The binder covered a patch of β-strands and adjoining loops on regulating synaptic membrane exocytosis protein 1-like, from Enteropneusta. This surface was rich in lysine and arginine, with aromatic side chains among them. Every structure and effect described here was predicted computationally, and none was measured.

Target sequence, possibly a single domain of the protein: MGNMVSEENPFGPGQIVEGRQREAENKLGEIQLSFSRRKGQLIIEVVRARGLTPKPGRITPAAPYVKLYLMWGRVCIGKKKTRTVEPSFVPVFQEQFAFSWEYTGKILQVKVWGNYDMLLDRKNFIGMVQIRLEQLSVPQSGEELNGWYKLLPVP

Starting minibinder, 75 residues: QESEEDEFEDLQDEAYMLLRMIEDIRVKYGLDDPAAKKQMARLENKLEKIKSPKEMRKFIKELEKVLEEVEKRAQ

Backbone model:
Amino acid sequence: MGNMVSEENPFGPGQIVEGRQREAENKLGEIQLSFSRRKGQLIIEVVRARGLTPKPGRITPAAPYVKLYLMWGRVCIGKKKTRTVEPSFVPVFQEQFAFSWEYTGKILQVKVWGNYDMLLDRKNFIGMVQIRLEQLSVPQSGEELNGWYKLLPVP
Amino acid sequence: QESEEDEFEDLQDEAYMLLRMIEDIRVKYGLDDPAAKKQMARLENKLEKIKSPKEMRKFIKELEKVLEEVEKRAQ
Repeated sequence: MGNMVSEENPFGPGQIVEGRQREAENKLGEIQLSFSRRKGQLIIEVVRARGLTPKPGRITPAAPYVKLYLMWGRVCIGKKKTRTVEPSFVPVFQEQFAFSWEYTGKILQVKVWGNYDMLLDRKNFIGMVQIRLEQLSVPQSGEELNGWYKLLPVP
Repeated sequence: QESEEDEFEDLQDEAYMLLRMIEDIRVKYGLDDPAAKKQMARLENKLEKIKSPKEMRKFIKELEKVLEEVEKRAQ
């Protein structure tokens, strides 16, 4: 069983909270991520999200998708994007991504977006997670480290 | 290396994130008056019409100035 977000520790393993996020009062939802090691790669699964919020001024859910950025300092050295799923406040993604770079000393940025009109590209930023990857204790056995992460506003 | 389409998408995302940040600060500090709301509508409409990385980078600098002004008034 992976880490679960709770009132005592609302953040997932390795999660970074910085800037305006320290004072954030918005409840933007949570995203479930899974980490494992395979053949010298970090495997990241975007599992699902819950409690997502609509675009301000709307009551219906957007069609969500998730972007992953692997950061070395200020330089993006890897990018991945899930498919856009059907409109939901509790989407299921179940998409796995491999990063071929050594992850020590790197930050993973996970950004959740919502789309209301695929033809007009009307998208809304829902929330994000930043994870200091070296602070994860991903088992060498190949077992998964699973956790829920609190979505935060832009830092 | 990234394609021009990937660069444009990243810049567009940055602009949308800046717009959201401006909106969140204004709401938090009671600065979302009718004039501010008209400005946000204008900025979002402008963002939707931008089609090049060069124009997007210029627009991002405009948004950064708006953010700076909003942050000063929020103090």

Helix 1 of the binder supplied most of the starting interface. Its E2, E9, D10 and D13 paired with target lysines, Y16 and M17 lay against target W113, and R20 reached the backbone of target F125. Helices 2 and 3 added salt bridges. Each round edited the parent sequence, meaning the best design up to that point, and was compared with it. Edits always refer to the binder.

## Round 1

D13E+E23Q+E44V was classified by the prediction as affinity-reducing. In helix 1, E13 kept the aspartate's salt bridges to target K67 and K123 and added hydrogen bonds to target Y65 and Y69. However, Q23 lost contact with target P56, and V44 in helix 2 gave up the salt bridge to target K55. These losses may have outweighed the gains, although no edit was isolated.

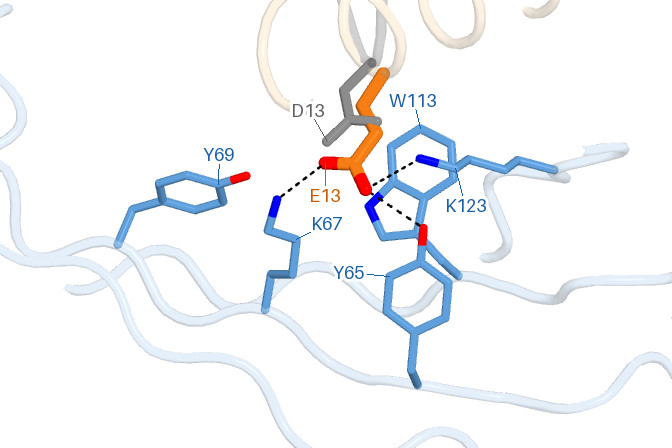
D13E with target Y65, K67, Y69, W113 and K123, showing the old side chain in gray, the new one in orange and target residues in blue. Only one of the repeated predictions is pictured each time, with dashes for its possible hydrogen bonds; the description keeps to bonds found in a majority of the models.

## Round 2

Y16K+R20K+E44H came next, and it was predicted to hurt binding severely. In the parent sequence, Y16 rested against target W113 and K123, R20 hydrogen-bonded to target N124 and the F125 backbone, and E44 paired with target K55. The variant could not be placed reliably. Losing an aromatic ring and a guanidinium group, while becoming more positive opposite a basic surface, plausibly contributed.

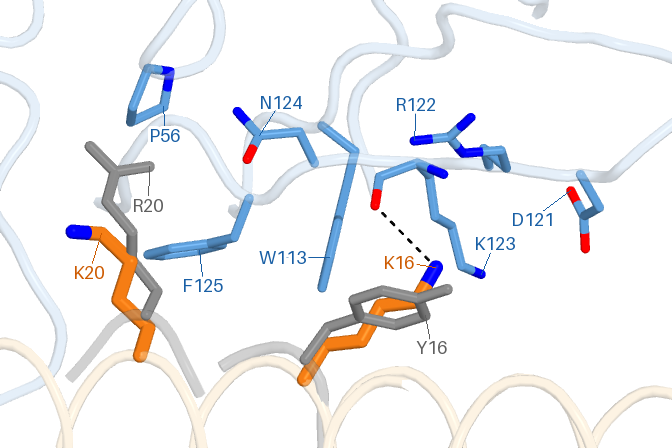
Y16K and R20K with target P56, W113, K123, N124 and F125.

## Round 3

The D13L+E23Q+E48K variant suffered a large loss of predicted affinity, and its binding position was uncertain. Leucine could not replace the salt bridges from D13 to target K67 and K123, and E48K put a positive charge where helix 2 had paired with target R122. Either change could have been costly, and the share of E23Q, beside target P56, was unresolved.

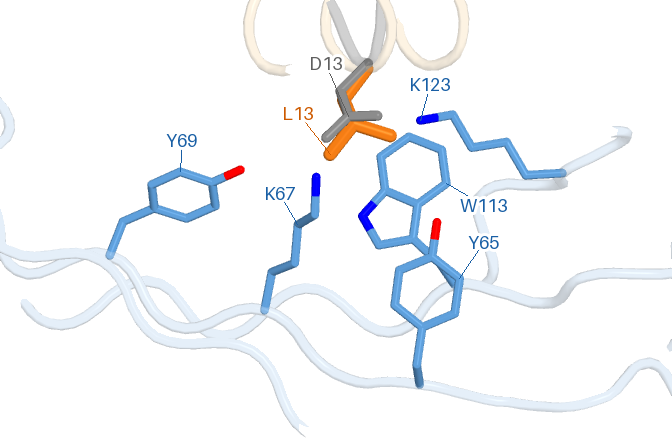
D13L, laid onto the parent's pose, with target K67, Y69, W113 and K123.

## Round 4

Computed affinity after E9N+R20M+K28I was greatly reduced, and no dependable arrangement of the complex emerged. These helix 1 edits removed the charges that had linked E9 to target K67 and K81, and K28 to target E23. Methionine also lacked the hydrogen-bond donors of binder R20, so several lost polar interactions may have contributed.

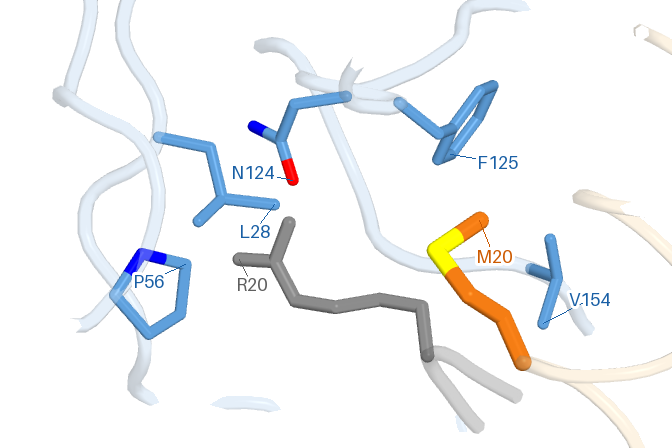
R20M with target L28, P56, N124, F125 and V154.

## Round 5

When E48V was introduced, the predicted verdict for binding was improvement. The helix 2 glutamate had formed a salt bridge with target R122, whereas valine packed against the same residue. Arginine has an aliphatic stem as well as a charged tip, and a compact nonpolar neighbour apparently suited it better here. E48V was carried forward in the parent sequence.

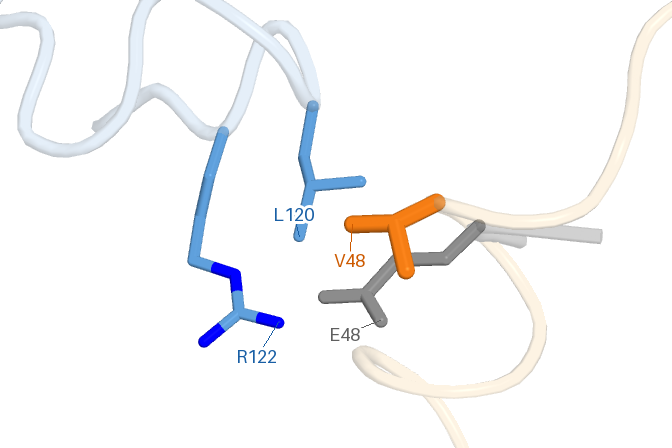
E48V with target L120 and R122.

## Round 6

With E71Y, the target was expected to be held about equally tightly. The salt bridge from helix 3 to target R20 gave way to a glancing contact from tyrosine, suggesting that this ion pair contributed little. The edit was not retained.

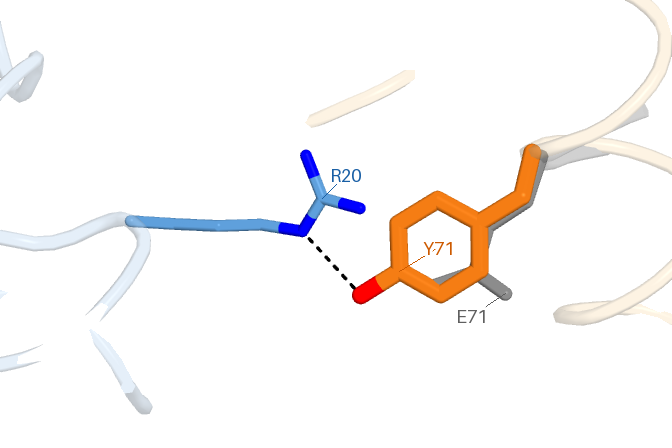
E71Y with target R20.

## Round 7

E2D+D6W+E23Q was classed as roughly neutral for predicted affinity. Position 2 had no persistent target contact before or after. W6 leaned against target K79, which D6 had only grazed, and Q23 this time preserved the contact with target P56. The added packing brought no evident net benefit, and the parent sequence stood.

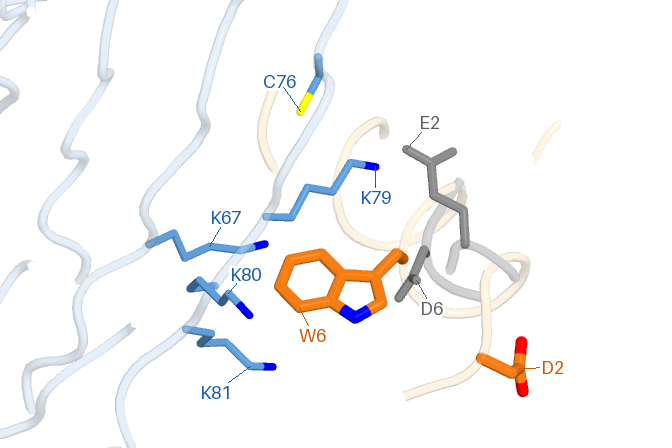
E2D and D6W with target K67, K79, K80 and K81.

## Round 8

Next, D6W+D13W+R20V hurt modelled binding badly and left the binder without a reliable placement. D13 had bridged target K67 and K123 and hydrogen-bonded to target Y69, while binder R20 had engaged target P56 and F125. Because D6W had been tolerated in round 7, the hydrophobic replacements at positions 13 and 20 were the likelier causes.

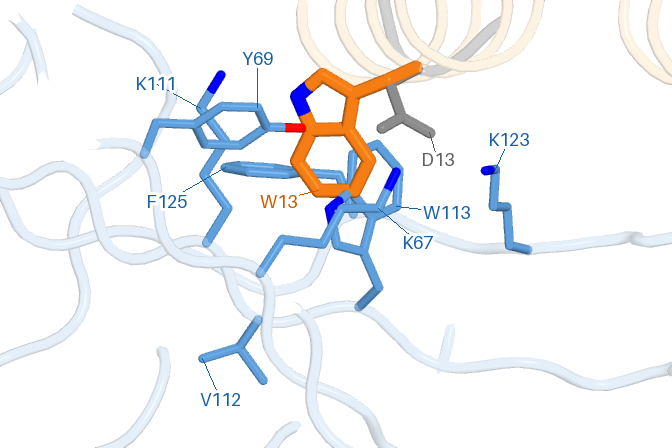
D13W, superposed on the parent's pose, with target K67, Y69, W113 and K123.

## Round 9

The E2N+E9R+E44K variant lost much of its predicted affinity, and its contacts could not be assigned with confidence. E2 had lacked a stable partner, but E9 had paired with target K67 and K81, and E44 with target K55. Reversing both charges probably turned attraction to these lysines into repulsion.

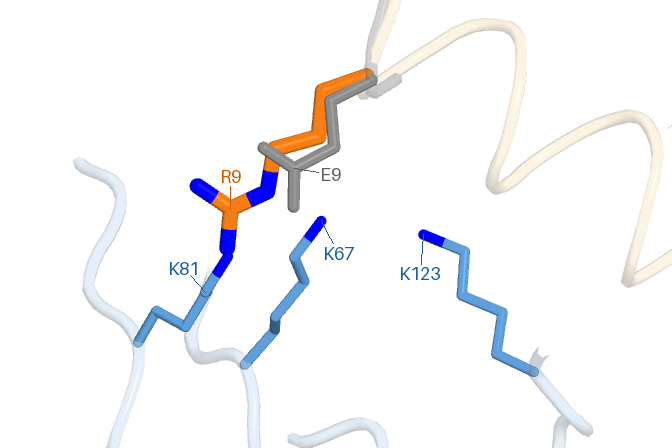
E9R, laid onto the parent's pose, with target K67, K81 and K123.

## Round 10

Predicted affinity after Y16E was reduced. Tyrosine had lain against target W113 and K123 and hydrogen-bonded to the backbone of target D121. Glutamate still touched W113 and gained a salt bridge to target R122, but lost the other interactions. Binder Q12 also parted from target K123, and binder R20 from target P56. Despite some new contacts elsewhere, an extra acid seemed a poor exchange for the ring and its hydroxyl.

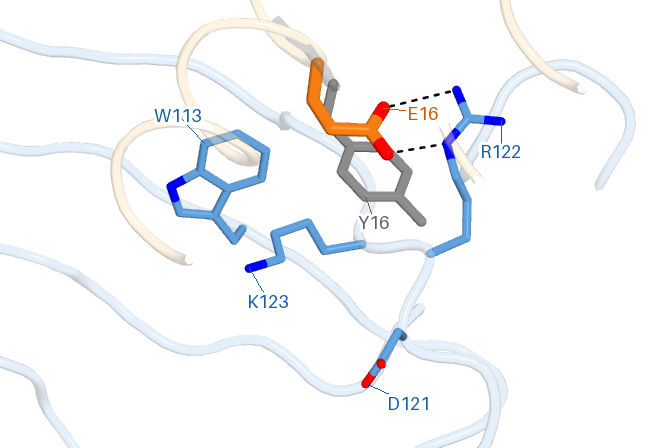
Y16E with target W113, D121, R122 and K123.

## Round 11

When D13A was introduced alone, the computed verdict was severe impairment, with no trustworthy binding geometry. A methyl group could not reproduce the salt bridges to target K67 and K123 or the hydrogen bond to target Y69. This edit isolated the importance of D13, which the combined edits of rounds 3 and 8 had only suggested.

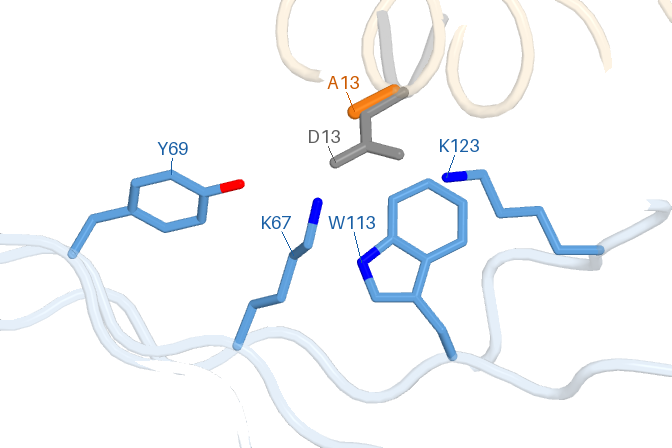
D13A, superposed on the parent's pose, with target K67, Y69, W113 and K123.

## Round 12

With E2D+E9R+Y16F, the target was predicted to be held far more weakly. Position 2 remained without a lasting contact. R9 paired with target D121 in place of K67 and K81, while F16 kept the packing against target W113 and K123 but lost the hydrogen bond to the D121 backbone. The charge reversal, the missing hydroxyl or both could have been responsible.

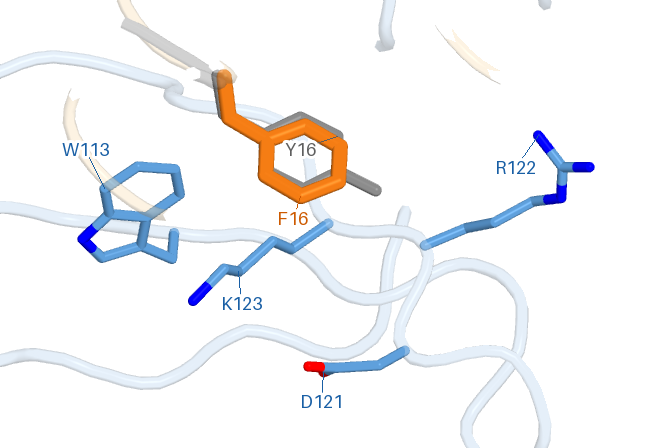
Y16F with target W113, D121, R122 and K123.

## Round 13

D13M was computed to be strongly affinity-reducing, and the complex was poorly defined. Methionine offered more nonpolar surface than alanine near target W113, but no charge for target K67 and K123. Its similarly poor result implied that position 13 needed a carboxylate more than it needed bulk.

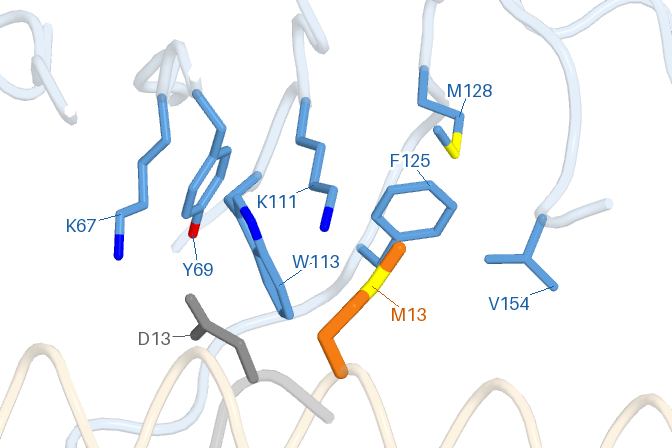
D13M with target K67, Y69, K111, W113 and F125.

## Round 14

The next edit, M17Y, was predicted to hurt binding. In helix 1, methionine had nestled among target K111, W113, F125 and V154. Tyrosine kept F125 and V154 and reached target M128, but lost K111 and W113, and the hydrogen bond from binder D13 to target Y69 disappeared. The rigid ring seemed to fit less well than a flexible chain.

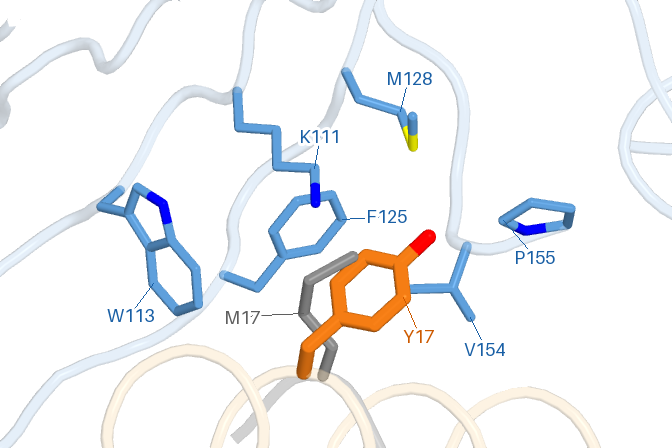
M17Y with target K111, W113, F125, M128 and V154.

## Round 15

The Q12K+M17E+A41D variant gained predicted affinity. K12 replaced the glutamine's hydrogen bonds to target D121 and K123 with a salt bridge to D121. E17 preserved the packing against target W113, F125 and V154 while forming a salt bridge with target K111. Position 41 in helix 2 had no consistent target contact in either form. The new ion pairs offered a plausible explanation, though neither was tested alone. All three edits joined E48V in the parent sequence.

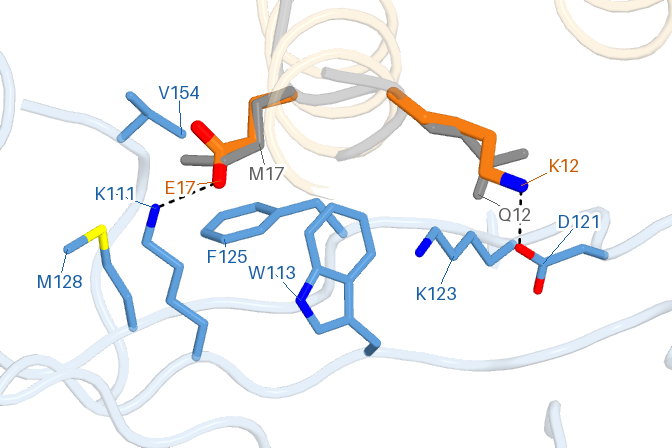
Q12K and M17E with target K111, W113, D121, K123, F125 and V154.

## Round 16

Modelled affinity after V48W was reduced. Tryptophan still lay against target R122, but that arginine lost its salt bridge to binder E44 and its hydrogen bond to binder N45. The large indole may have disrupted a polar arrangement for which valine had left room.

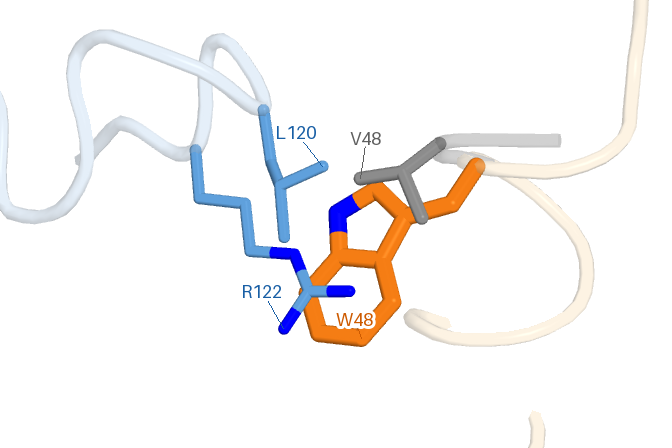
V48W with target L120 and R122.

## Round 17

For Y16N+R20Q+E71L, the predicted verdict was a large impairment. N16 still touched target W113 and Q20 still touched target F125, but the backbone hydrogen bonds and the packing against target K123 and P56 were gone. L71 lost the salt bridge to target R20, and binder E44 lost its pairing with target R122. Since removing the E71 charge had mattered little in round 6, the shorter side chains at 16 and 20 were the more probable causes.

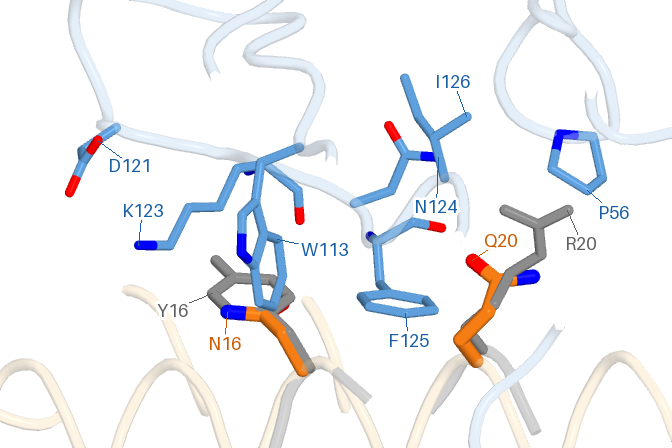
Y16N and R20Q with target P56, W113, D121, K123 and F125.

## Round 18

With E17Y, the target was expected to be held much more weakly. Tyrosine maintained the packing against target W113, F125 and V154, but exchanged the salt bridge to target K111 for a hydrogen bond and packing. Lost charge pairing and added bulk may both have mattered, although the contacts did not fully explain so large a drop.

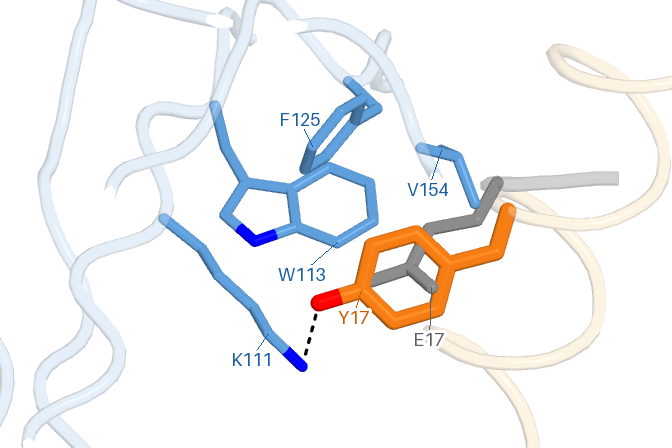
E17Y with target K111, W113, F125 and V154.

## Final design and target preferences

The best design arose in round 15 and carried Q12K+M17E+A41D+E48V. It was predicted to bind far better than the starting design, with a confidently modelled interface.

Final sequence: QESEEDEFEDLKDEAYELLRMIEDIRVKYGLDDPAAKKQMDRLENKLVKIKSPKEMRKFIKELEKVLEEVEKRAQ

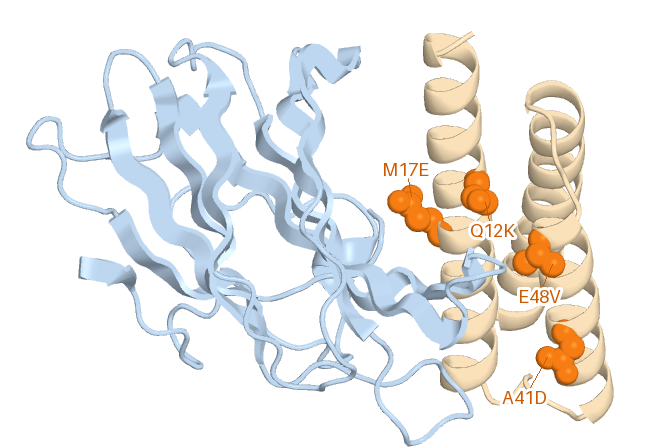
The final complex, with the target in pale blue, the binder in pale orange and side chains that differ from the start as orange spheres.

The predictions favored an interface carried by binder positions 13, 16, 17 and probably 20, along one face of helix 1. Position 13 called for an aspartate pairing with target K67 and K123, and position 16 for a tyrosine that packed against target W113 and bonded to the D121 backbone. Position 17 suited a flexible side chain against target W113, F125 and V154, with glutamate also reaching target K111. Arginine was favored at position 20, by the target F125 backbone, although it was only ever replaced alongside other edits. Around this core, the best design placed K12 by target D121, E44 by target K55 and R122, and a compact valine at 48. Binder positions 2, 6 and 71 appeared tolerant.

The predictions argued against nonpolar residues at 13, tyrosine at 17, tryptophan at 48 and replacements that gave up the backbone hydrogen bonds from 16 and 20. Combinations that put positive charge at binder positions 9, 44 or 48, facing this largely basic surface, were also disfavored.